# Minibinder design against an Actinoplanes BON domain protein

The target was a BON domain-containing protein from Actinoplanes, possibly a single domain of it.

Target sequence: MHPIRGSDDGGQDADFDVTAWVAGLNADDRLADLAAEELSSDPRIRGSRLEISVQNGVVILQGELESEDAREAARRRAWSLPGIRDVCDVVITPMSGV

Starting minibinder: NSELIEVIEEIKKEFEEAADELEEKAKKKIKKSDEDIKKRIESIAQKIKMVLELKLEEFKENPEGFKSPSRLRRKASRIMRAARDKLKEILAN

Here is the predicted structure of the unmutated complex.
């Protein structure tokens, strides 16, 4: 407890903080743009059918890459993006068989 | 750019449809809820609708910043999904 006591208890809507929600929408939008730029520039991913989407700071990778090396490169680049919270990798490669 | 303007009109229609869906789901939940919960659900649905309108205005004010109809559609789809997920989250509680 013992830091500074109590002068900043403004009222808040604990169920829905619309300001925080809008900030998250804007962060997701920026993250999606950055992910598209970062991944499309990588020669190991170029020419692939990789699709990228973003929800709540999670970058979702889906579609098809040519190899597991390309898949690992895509995941590593996604994790390097500023503001990333998680990477959901559902990419298909020849080795994954799906 | 006339192609971007057409896409913005499509997005306007889609946001209006999403807002109507939110309002209908909130009304359905309200009929089953007590008065305090009713007021909370109404307030949250209205805030979500206001954000959709603000985002639509952002698209209208700077259509060139989106560079392509496809990028604009993807941004709009992300917003609509987030709005529906937020209401669903709140109605589940």

All structures and binding outcomes here were predicted computationally, and none was measured in an experiment.

## 1. Arg81 and Ala82

The first mutant changed binder arginine 81 to phenylalanine and alanine 82 to methionine. Predicted binding was much weaker than for the starting design, which remained the template, the best design so far.

In the template's third helix, Arg81 lay against target Gln55 and Ala82 against target Trp21. The mutant could not be placed reliably, so its contacts were unknown. Losing a polar partner for the glutamine or crowding the tryptophan could each have been responsible.

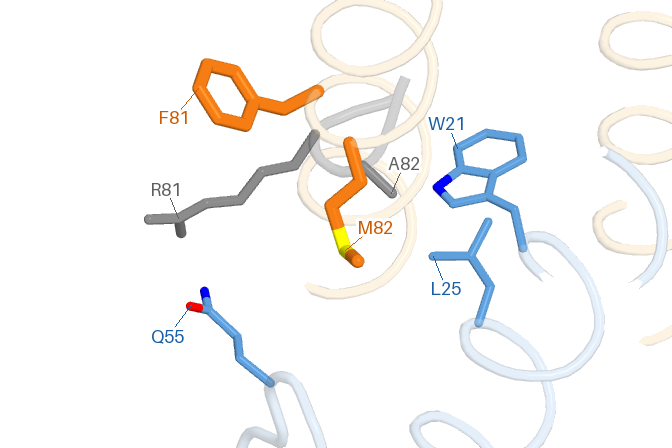
Binder arginine 81 to phenylalanine and alanine 82 to methionine near target Trp21, Leu25 and Gln55, with old side chains gray, new ones orange and target residues blue. Dashes in these pictures mark polar contacts in a single prediction; only those that persist from model to model count as bonds in the text.

## 2. Arg40 and Ile90

Binder arginine 40 to glutamine was paired with isoleucine 90 to proline. Predicted affinity was far lower, and neither swap was kept.

Arg40, in the second helix, had formed a salt bridge with target Asp15, while Ile90, in the third, had touched neighboring Phe16 in the same target loop. No dependable complex emerged. Glutamine lacks the charge for that bridge, and proline lacks the backbone hydrogen a helix needs, so both swaps may have loosened the hold on this loop.

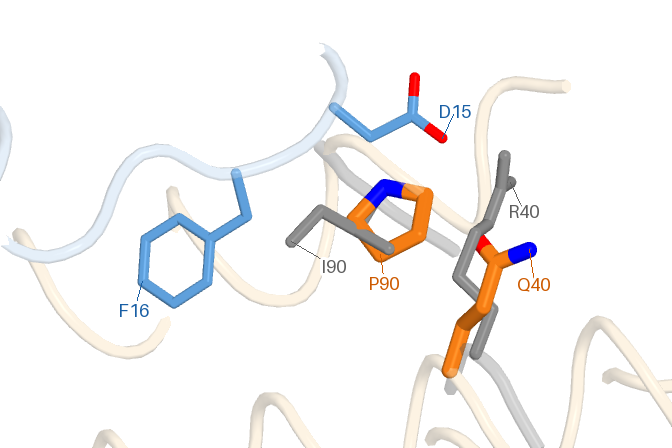
Binder arginine 40 to glutamine and isoleucine 90 to proline, overlaid on the template's pose beside target Asp15 and Phe16.

## 3. Ile44 and Lys75

This mutant carried binder isoleucine 44 to leucine and lysine 75 to arginine. The pair was expected to reduce affinity greatly and was dropped.

Leu44, in the second helix, met target Phe16 as isoleucine had. In the third helix, Lys75 had bridged both Asp29 and Asp33 of the target, whereas arginine still touched Asp29 but bridged only Asp33. Binder Ala83 also lost contact with target Trp21. Lysine may have fitted between the two acids better, though these modest changes did not fully explain so large a decline.

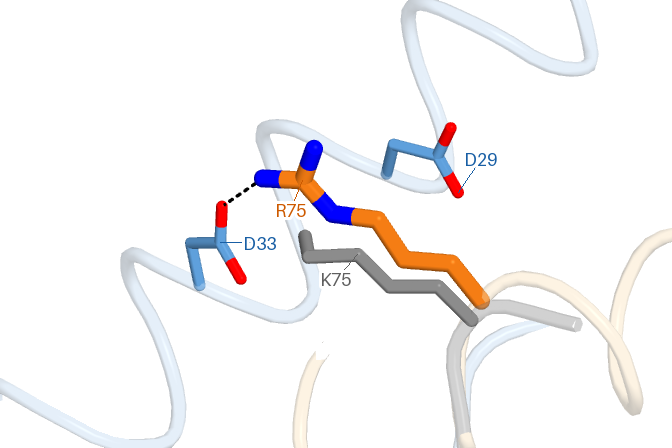
Binder lysine 75 to arginine beside target Asp29 and Asp33.

## 4. Lys47 and Lys86

With binder lysine 47 to leucine and lysine 86 to proline, predicted binding was sharply reduced. The template stayed as it was.

Lys47 had rested against target Phe16 from the second helix, and Lys86 against both Phe16 and Trp21 from the third. Lysine's long hydrocarbon stem can cover an aromatic ring while its charged tip stays in water. The mutant's placement was uncertain, and a proline disrupting the third helix was one plausible cause.

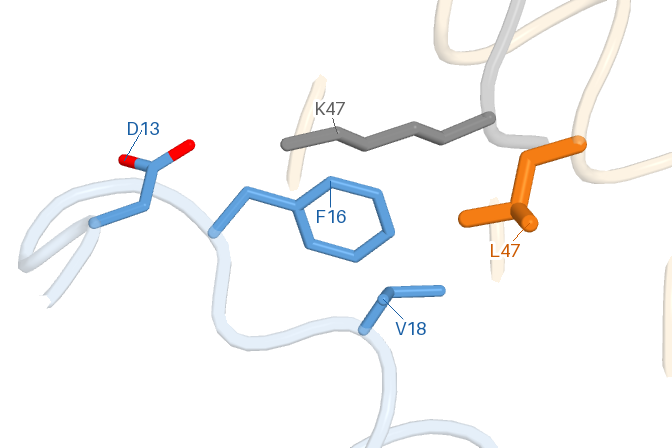
Binder lysine 47 to leucine, overlaid on the template's pose near target Asp13, Phe16 and Val18.

## 5. Arg40 and Arg78

The swaps here were binder arginine 40 to glutamate and arginine 78 to lysine. Predicted binding became much weaker, so both were discarded.

Arg40 had paired with target Asp15, and third-helix Arg78 had touched target Asp28 and bridged Asp29. The prediction gave no trustworthy arrangement for the mutant. Lysine preserved the charge at 78, but glutamate reversed it at 40 and may have repelled Asp15.

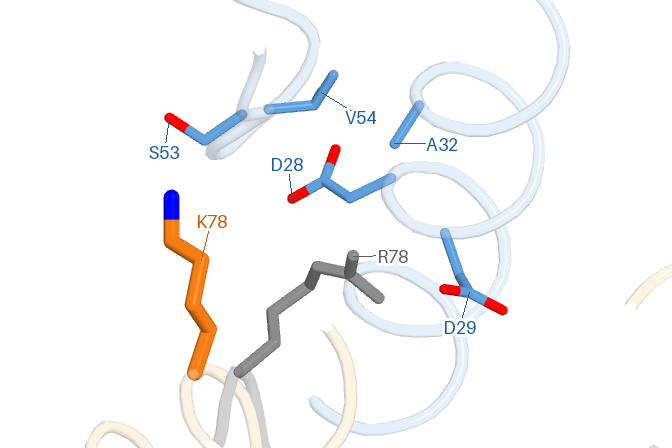
Binder arginine 78 to lysine among target Asp28, Asp29, Ala32, Ser53 and Val54.

## 6. Ile44 and Lys47

Binder isoleucine 44 to phenylalanine came with lysine 47 to valine. Predicted affinity fell a long way, and the template was retained.

Phe44 reached target Trp21 as well as Phe16, and Val47 touched target Val18 instead of Phe16. Elsewhere, binder Ile48 lost Phe16, Val51 lost Trp21 and Arg40 lost its bridge to Asp15. Binder Lys55 gained a salt bridge with target Asp29, but binder Glu58 came near that same acid, where it would be repelled. The larger ring may have displaced the second helix, gaining one contact at the expense of several.

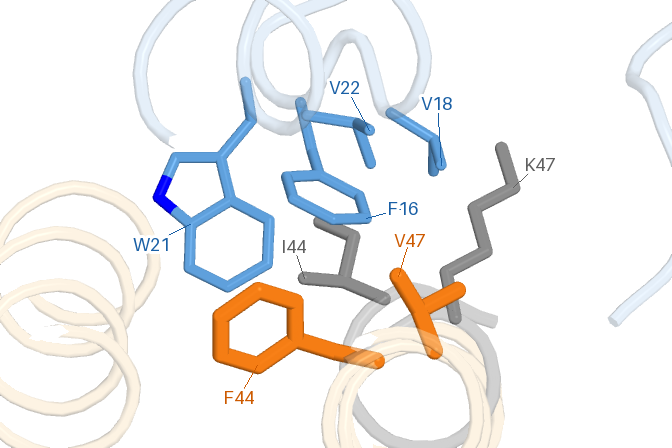
Binder isoleucine 44 to phenylalanine and lysine 47 to valine near target Phe16, Val18, Trp21 and Val22, with the template overlaid on the new pose.

## 7. Arg40 and Ala83

This mutant combined binder arginine 40 to glutamine with alanine 83 to glycine. Predicted binding was greatly reduced, and the swaps were set aside.

No clear binding mode was found. Glutamine again removed the charge facing target Asp15. Glycine removed the methyl group with which third-helix Ala83 had touched target Trp21, and may also have made that helix less stable.

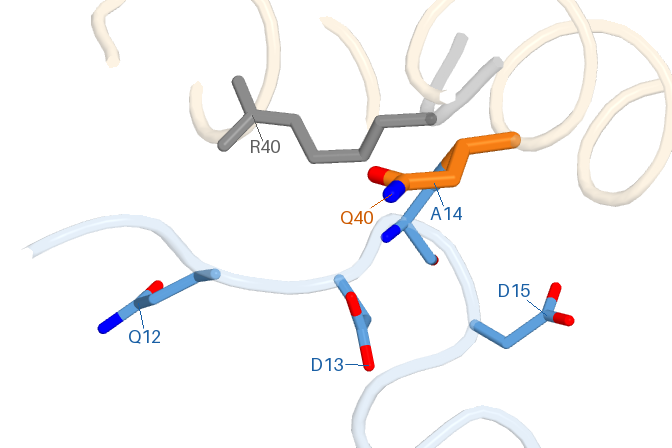
Binder arginine 40 to glutamine near target Gln12, Asp13, Ala14 and Asp15.

## 8. Ile48 and Arg81

Changing binder isoleucine 48 to lysine and arginine 81 to tryptophan was expected to reduce affinity severely. Neither swap was carried forward.

Ile48, in the second helix, had touched both Phe16 and Trp21 of the target, and Arg81 had met Gln55. The mutant could not be positioned with any certainty. Burying a charge between two aromatic rings was probably costly, and tryptophan may have been a poor partner for the polar glutamine.

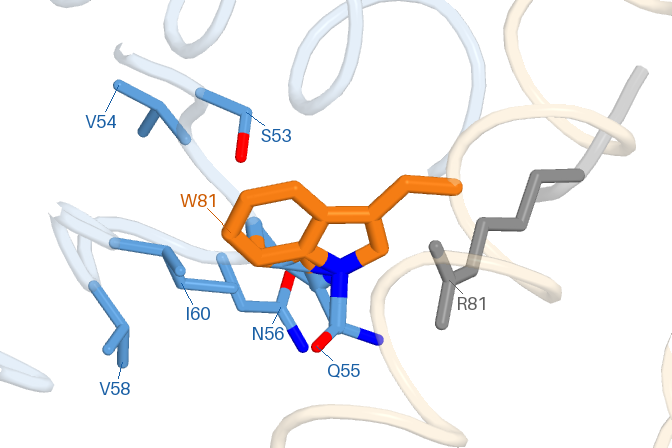
Binder arginine 81 to tryptophan near target Ser53, Val54, Gln55, Asn56, Val58 and Ile60.

## 9. Ala83 and Lys86

Binder alanine 83 to valine and lysine 86 to threonine were tested together. Predicted binding was far weaker, leaving the template unchanged.

Both original residues had touched target Trp21, and Lys86 had also reached Phe16. The modelled complex was too uncertain to read. Valine and threonine branch next to the backbone, which helices tolerate poorly, and threonine may have been too short to cover both rings.

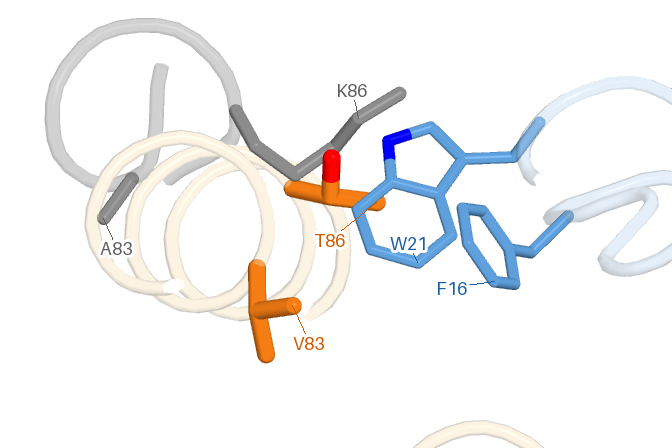
Binder alanine 83 to valine and lysine 86 to threonine beside target Phe16 and Trp21.

## 10. Ala83 and Ile90

For binder alanine 83 to isoleucine with isoleucine 90 to valine, predicted affinity was much lower. The mutant was not kept.

It had no reliable placement on the target. Isoleucine may have overfilled the space where Ala83 met target Trp21, while valine shortened the side chain that had reached target Phe16. Keeping both positions hydrophobic was not enough.

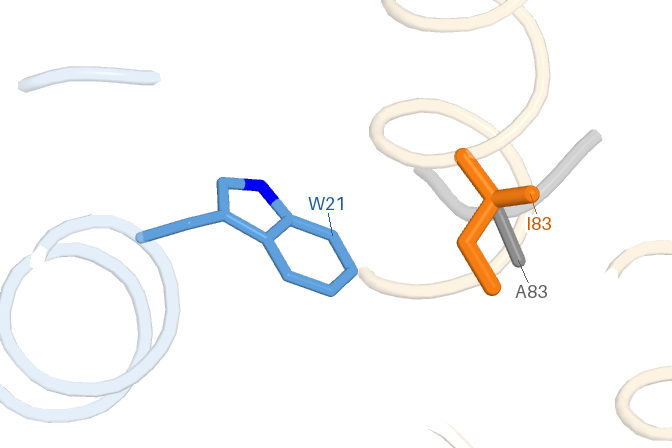
Binder alanine 83 to isoleucine beside target Trp21.

## 11. Ile44 and Ala83

The swaps were binder isoleucine 44 to tyrosine and alanine 83 to methionine. Predicted binding was steeply reduced, and the template stood.

Ile44 had touched target Phe16 and Ala83 target Trp21, but the mutant's contacts could not be established. Both replacements were larger, so crowding around the rings was a possible cause. At 83, glycine, valine, isoleucine and methionine had all appeared in poor mutants, suggesting a preference for alanine, although none was tested alone.

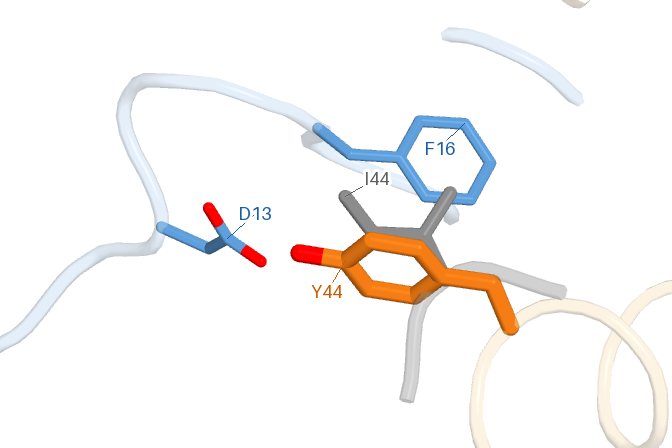
Binder isoleucine 44 to tyrosine, overlaid on the template's pose near target Asp13 and Phe16.

## 12. Arg78 and Ala82

Binder arginine 78 to aspartate was combined with alanine 82 to glutamine. These swaps were expected to reduce affinity substantially and were dropped.

The prediction did not settle on a credible complex. Aspartate put a negative charge where arginine had met target Asp28 and Asp29, probably turning attraction into repulsion. Glutamine added a longer, polar side chain where alanine had sat against target Trp21.

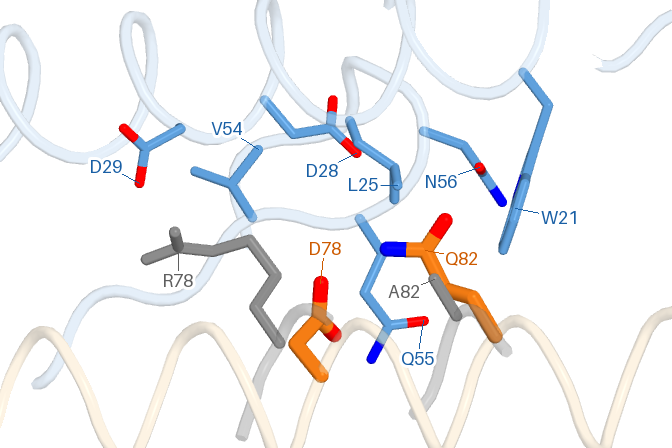
Binder arginine 78 to aspartate and alanine 82 to glutamine, overlaid on the template's pose near target Trp21, Leu25, Asp28, Asp29 and Gln55.

## 13. Ile44 and Lys86

This mutant changed binder isoleucine 44 to threonine and lysine 86 to glutamine. Predicted binding was again much weaker, and the starting design remained the template.

Both positions had touched target Phe16, with Lys86 also against Trp21, and the mutant's position was left unresolved. Glutamine has a shorter hydrocarbon stem than lysine and no charge, so it may have suited the rings less well. Threonine's share could not be separated.

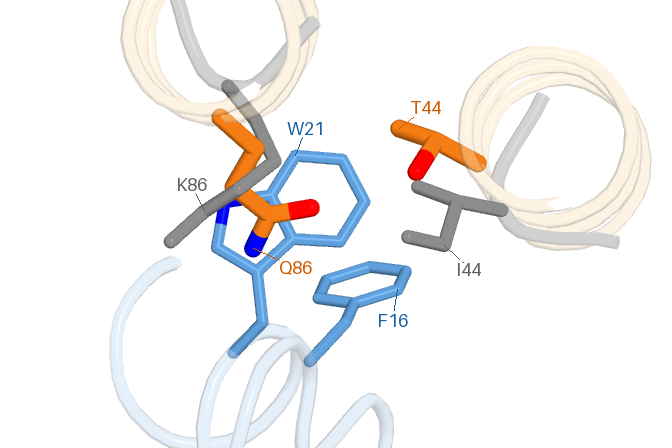
Binder isoleucine 44 to threonine and lysine 86 to glutamine beside target Phe16 and Trp21.

## 14. Ile44 and Ser70

Binder isoleucine 44 to alanine was paired with serine 70 to arginine. Predicted binding was stronger, and this mutant became the template.

Ala44 still touched target Phe16, so that contact did not require a large side chain. Position 70, in the third helix, made no persistent target contact before or after, but nearby binder Arg74 gained a salt bridge with Glu51 on a target strand. Alanine's preference for helices or the added positive charge facing an acidic target may have helped, but neither swap could be credited alone.

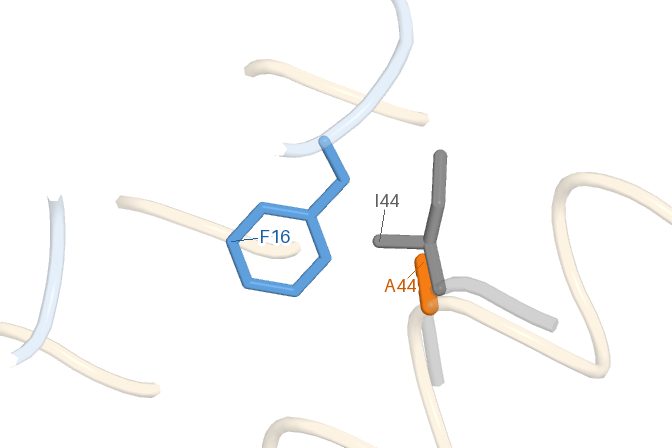
Binder isoleucine 44 to alanine beside target Phe16.

## 15. Ala44 and Arg74

With binder alanine 44 to aspartate and arginine 74 to lysine, predicted binding was essentially unchanged. The template kept Ala44 and Arg74.

Asp44 still touched target Phe16, and Lys74 preserved the bridge to target Glu51. That an acid was tolerated at 44 suggested the position was partly exposed to water and did not need to be hydrophobic.

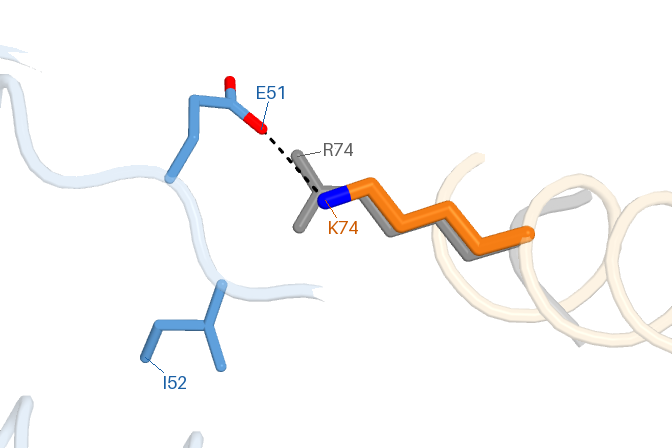
Binder arginine 74 to lysine near target Glu51 and Ile52.

## 16. Arg74 and Lys75

Here binder arginine 74 to threonine accompanied lysine 75 to glycine. Predicted affinity was far lower, and both swaps were discarded.

The template's Arg74 had bridged target Glu51, and Lys75 had bridged Asp29 and Asp33. The mutant lacked both charges and could not be placed convincingly. Losing those salt bridges was a likely cause, perhaps compounded by glycine weakening the helix.

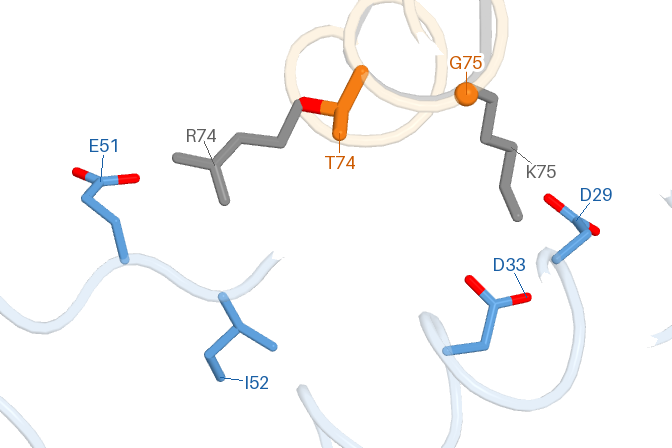
Binder arginine 74 to threonine and lysine 75 to glycine, overlaid on the template's pose near target Asp29, Asp33, Glu51 and Ile52.

## 17. Lys67 and Arg74

Binder lysine 67 to leucine was tested with arginine 74 to lysine. Predicted affinity stayed about level, so the template was retained.

Position 67, in a binder loop, had no lasting target contact with either residue. This time Lys74 did not hold target Glu51, and binder Ala83 lost Trp21, while binder Asp85 gained a hydrogen bond to target Gln55. Either the changes offset one another or the Glu51 bridge mattered little.

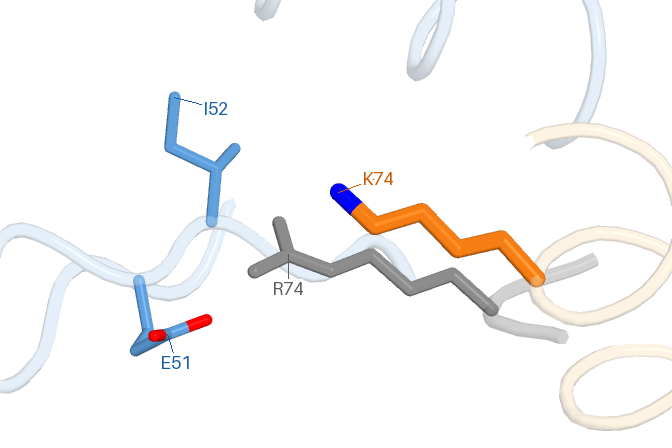
Binder arginine 74 to lysine shown with target Glu51 and Ile52.

## 18. Arg78 and Glu89

This mutant carried binder arginine 78 to methionine and glutamate 89 to serine. Predicted binding was improved, and it became the template.

Arg78 had bridged target Asp29. Met78 instead lay against Asp28 and Ala32 on a target helix and Ser53 and Val54 on a strand. Binder Arg74 left Glu51 to touch Ala32 and bridge Asp33, binder Arg70 gained a hydrogen bond to the backbone of target Leu50, and binder Ala83 lost Trp21. Position 89, in the third helix, had no regular target contact either way.

A flexible, uncharged side chain plausibly fitted between helix and strand better than arginine, lysine or aspartate. Removing Glu89's negative charge may also have contributed.

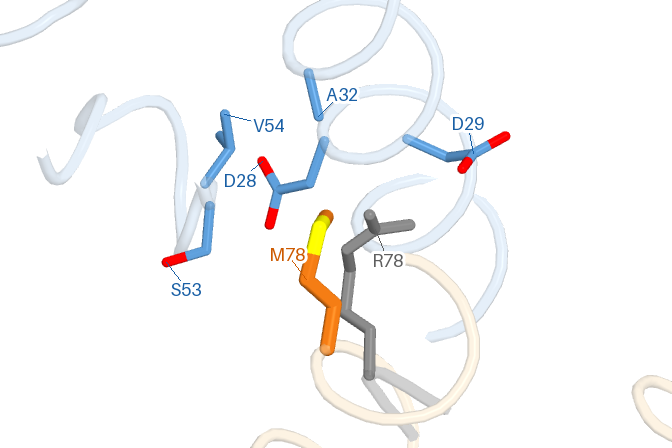
Binder arginine 78 to methionine among target Asp28, Asp29, Ala32, Ser53 and Val54.

## What this target wants from a binder

Mutant 18 was the best design overall, carrying Ala44, Arg70, Met78 and Ser89. Its predicted binding was far stronger than the starting design's, and its interface was modelled with confidence.

Final sequence: NSELIEVIEEIKKEFEEAADELEEKAKKKIKKSDEDIKKRIESAAQKIKMVLELKLEEFKENPEGFKSPRRLRRKASMIMRAARDKLKSILAN

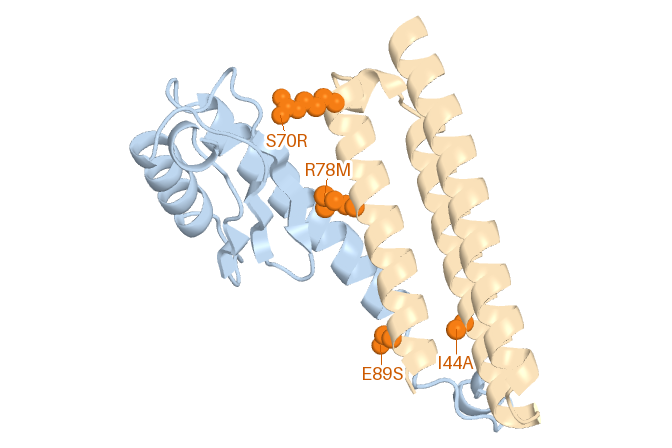
The final complex, with the target pale blue, the binder pale orange and side chains that differ from the start as orange spheres.

The predictions favored nonpolar cover for target Phe16, Val18, Trp21 and Val22, supplied by binder Ile48, Val51, Ile90 and the stems of Lys47 and Lys86, with a small residue at 44. They also favored positive charges facing the target's acids, with binder Arg71, Arg74 and Lys75 bridging Asp33 and Lys75 also bridging Asp29. At 78 they favored methionine between the target's helix and strand. Hydrogen bonds completed the interface, from binder Lys55 to target Asn26, Arg70 to the Leu50 backbone, and Arg81 and Asp85 to Gln55.

Because swaps came in pairs, the warnings for single positions were inferences. The predictions argued against aromatic rings at binder positions 44 and 81, replacing alanine at 82 or 83, a charge at 48, and shortening Lys86. They likewise disfavored acids facing target Asp15 or Asp29, stripping the charges from binder positions 74 and 75, and proline or glycine in the third helix.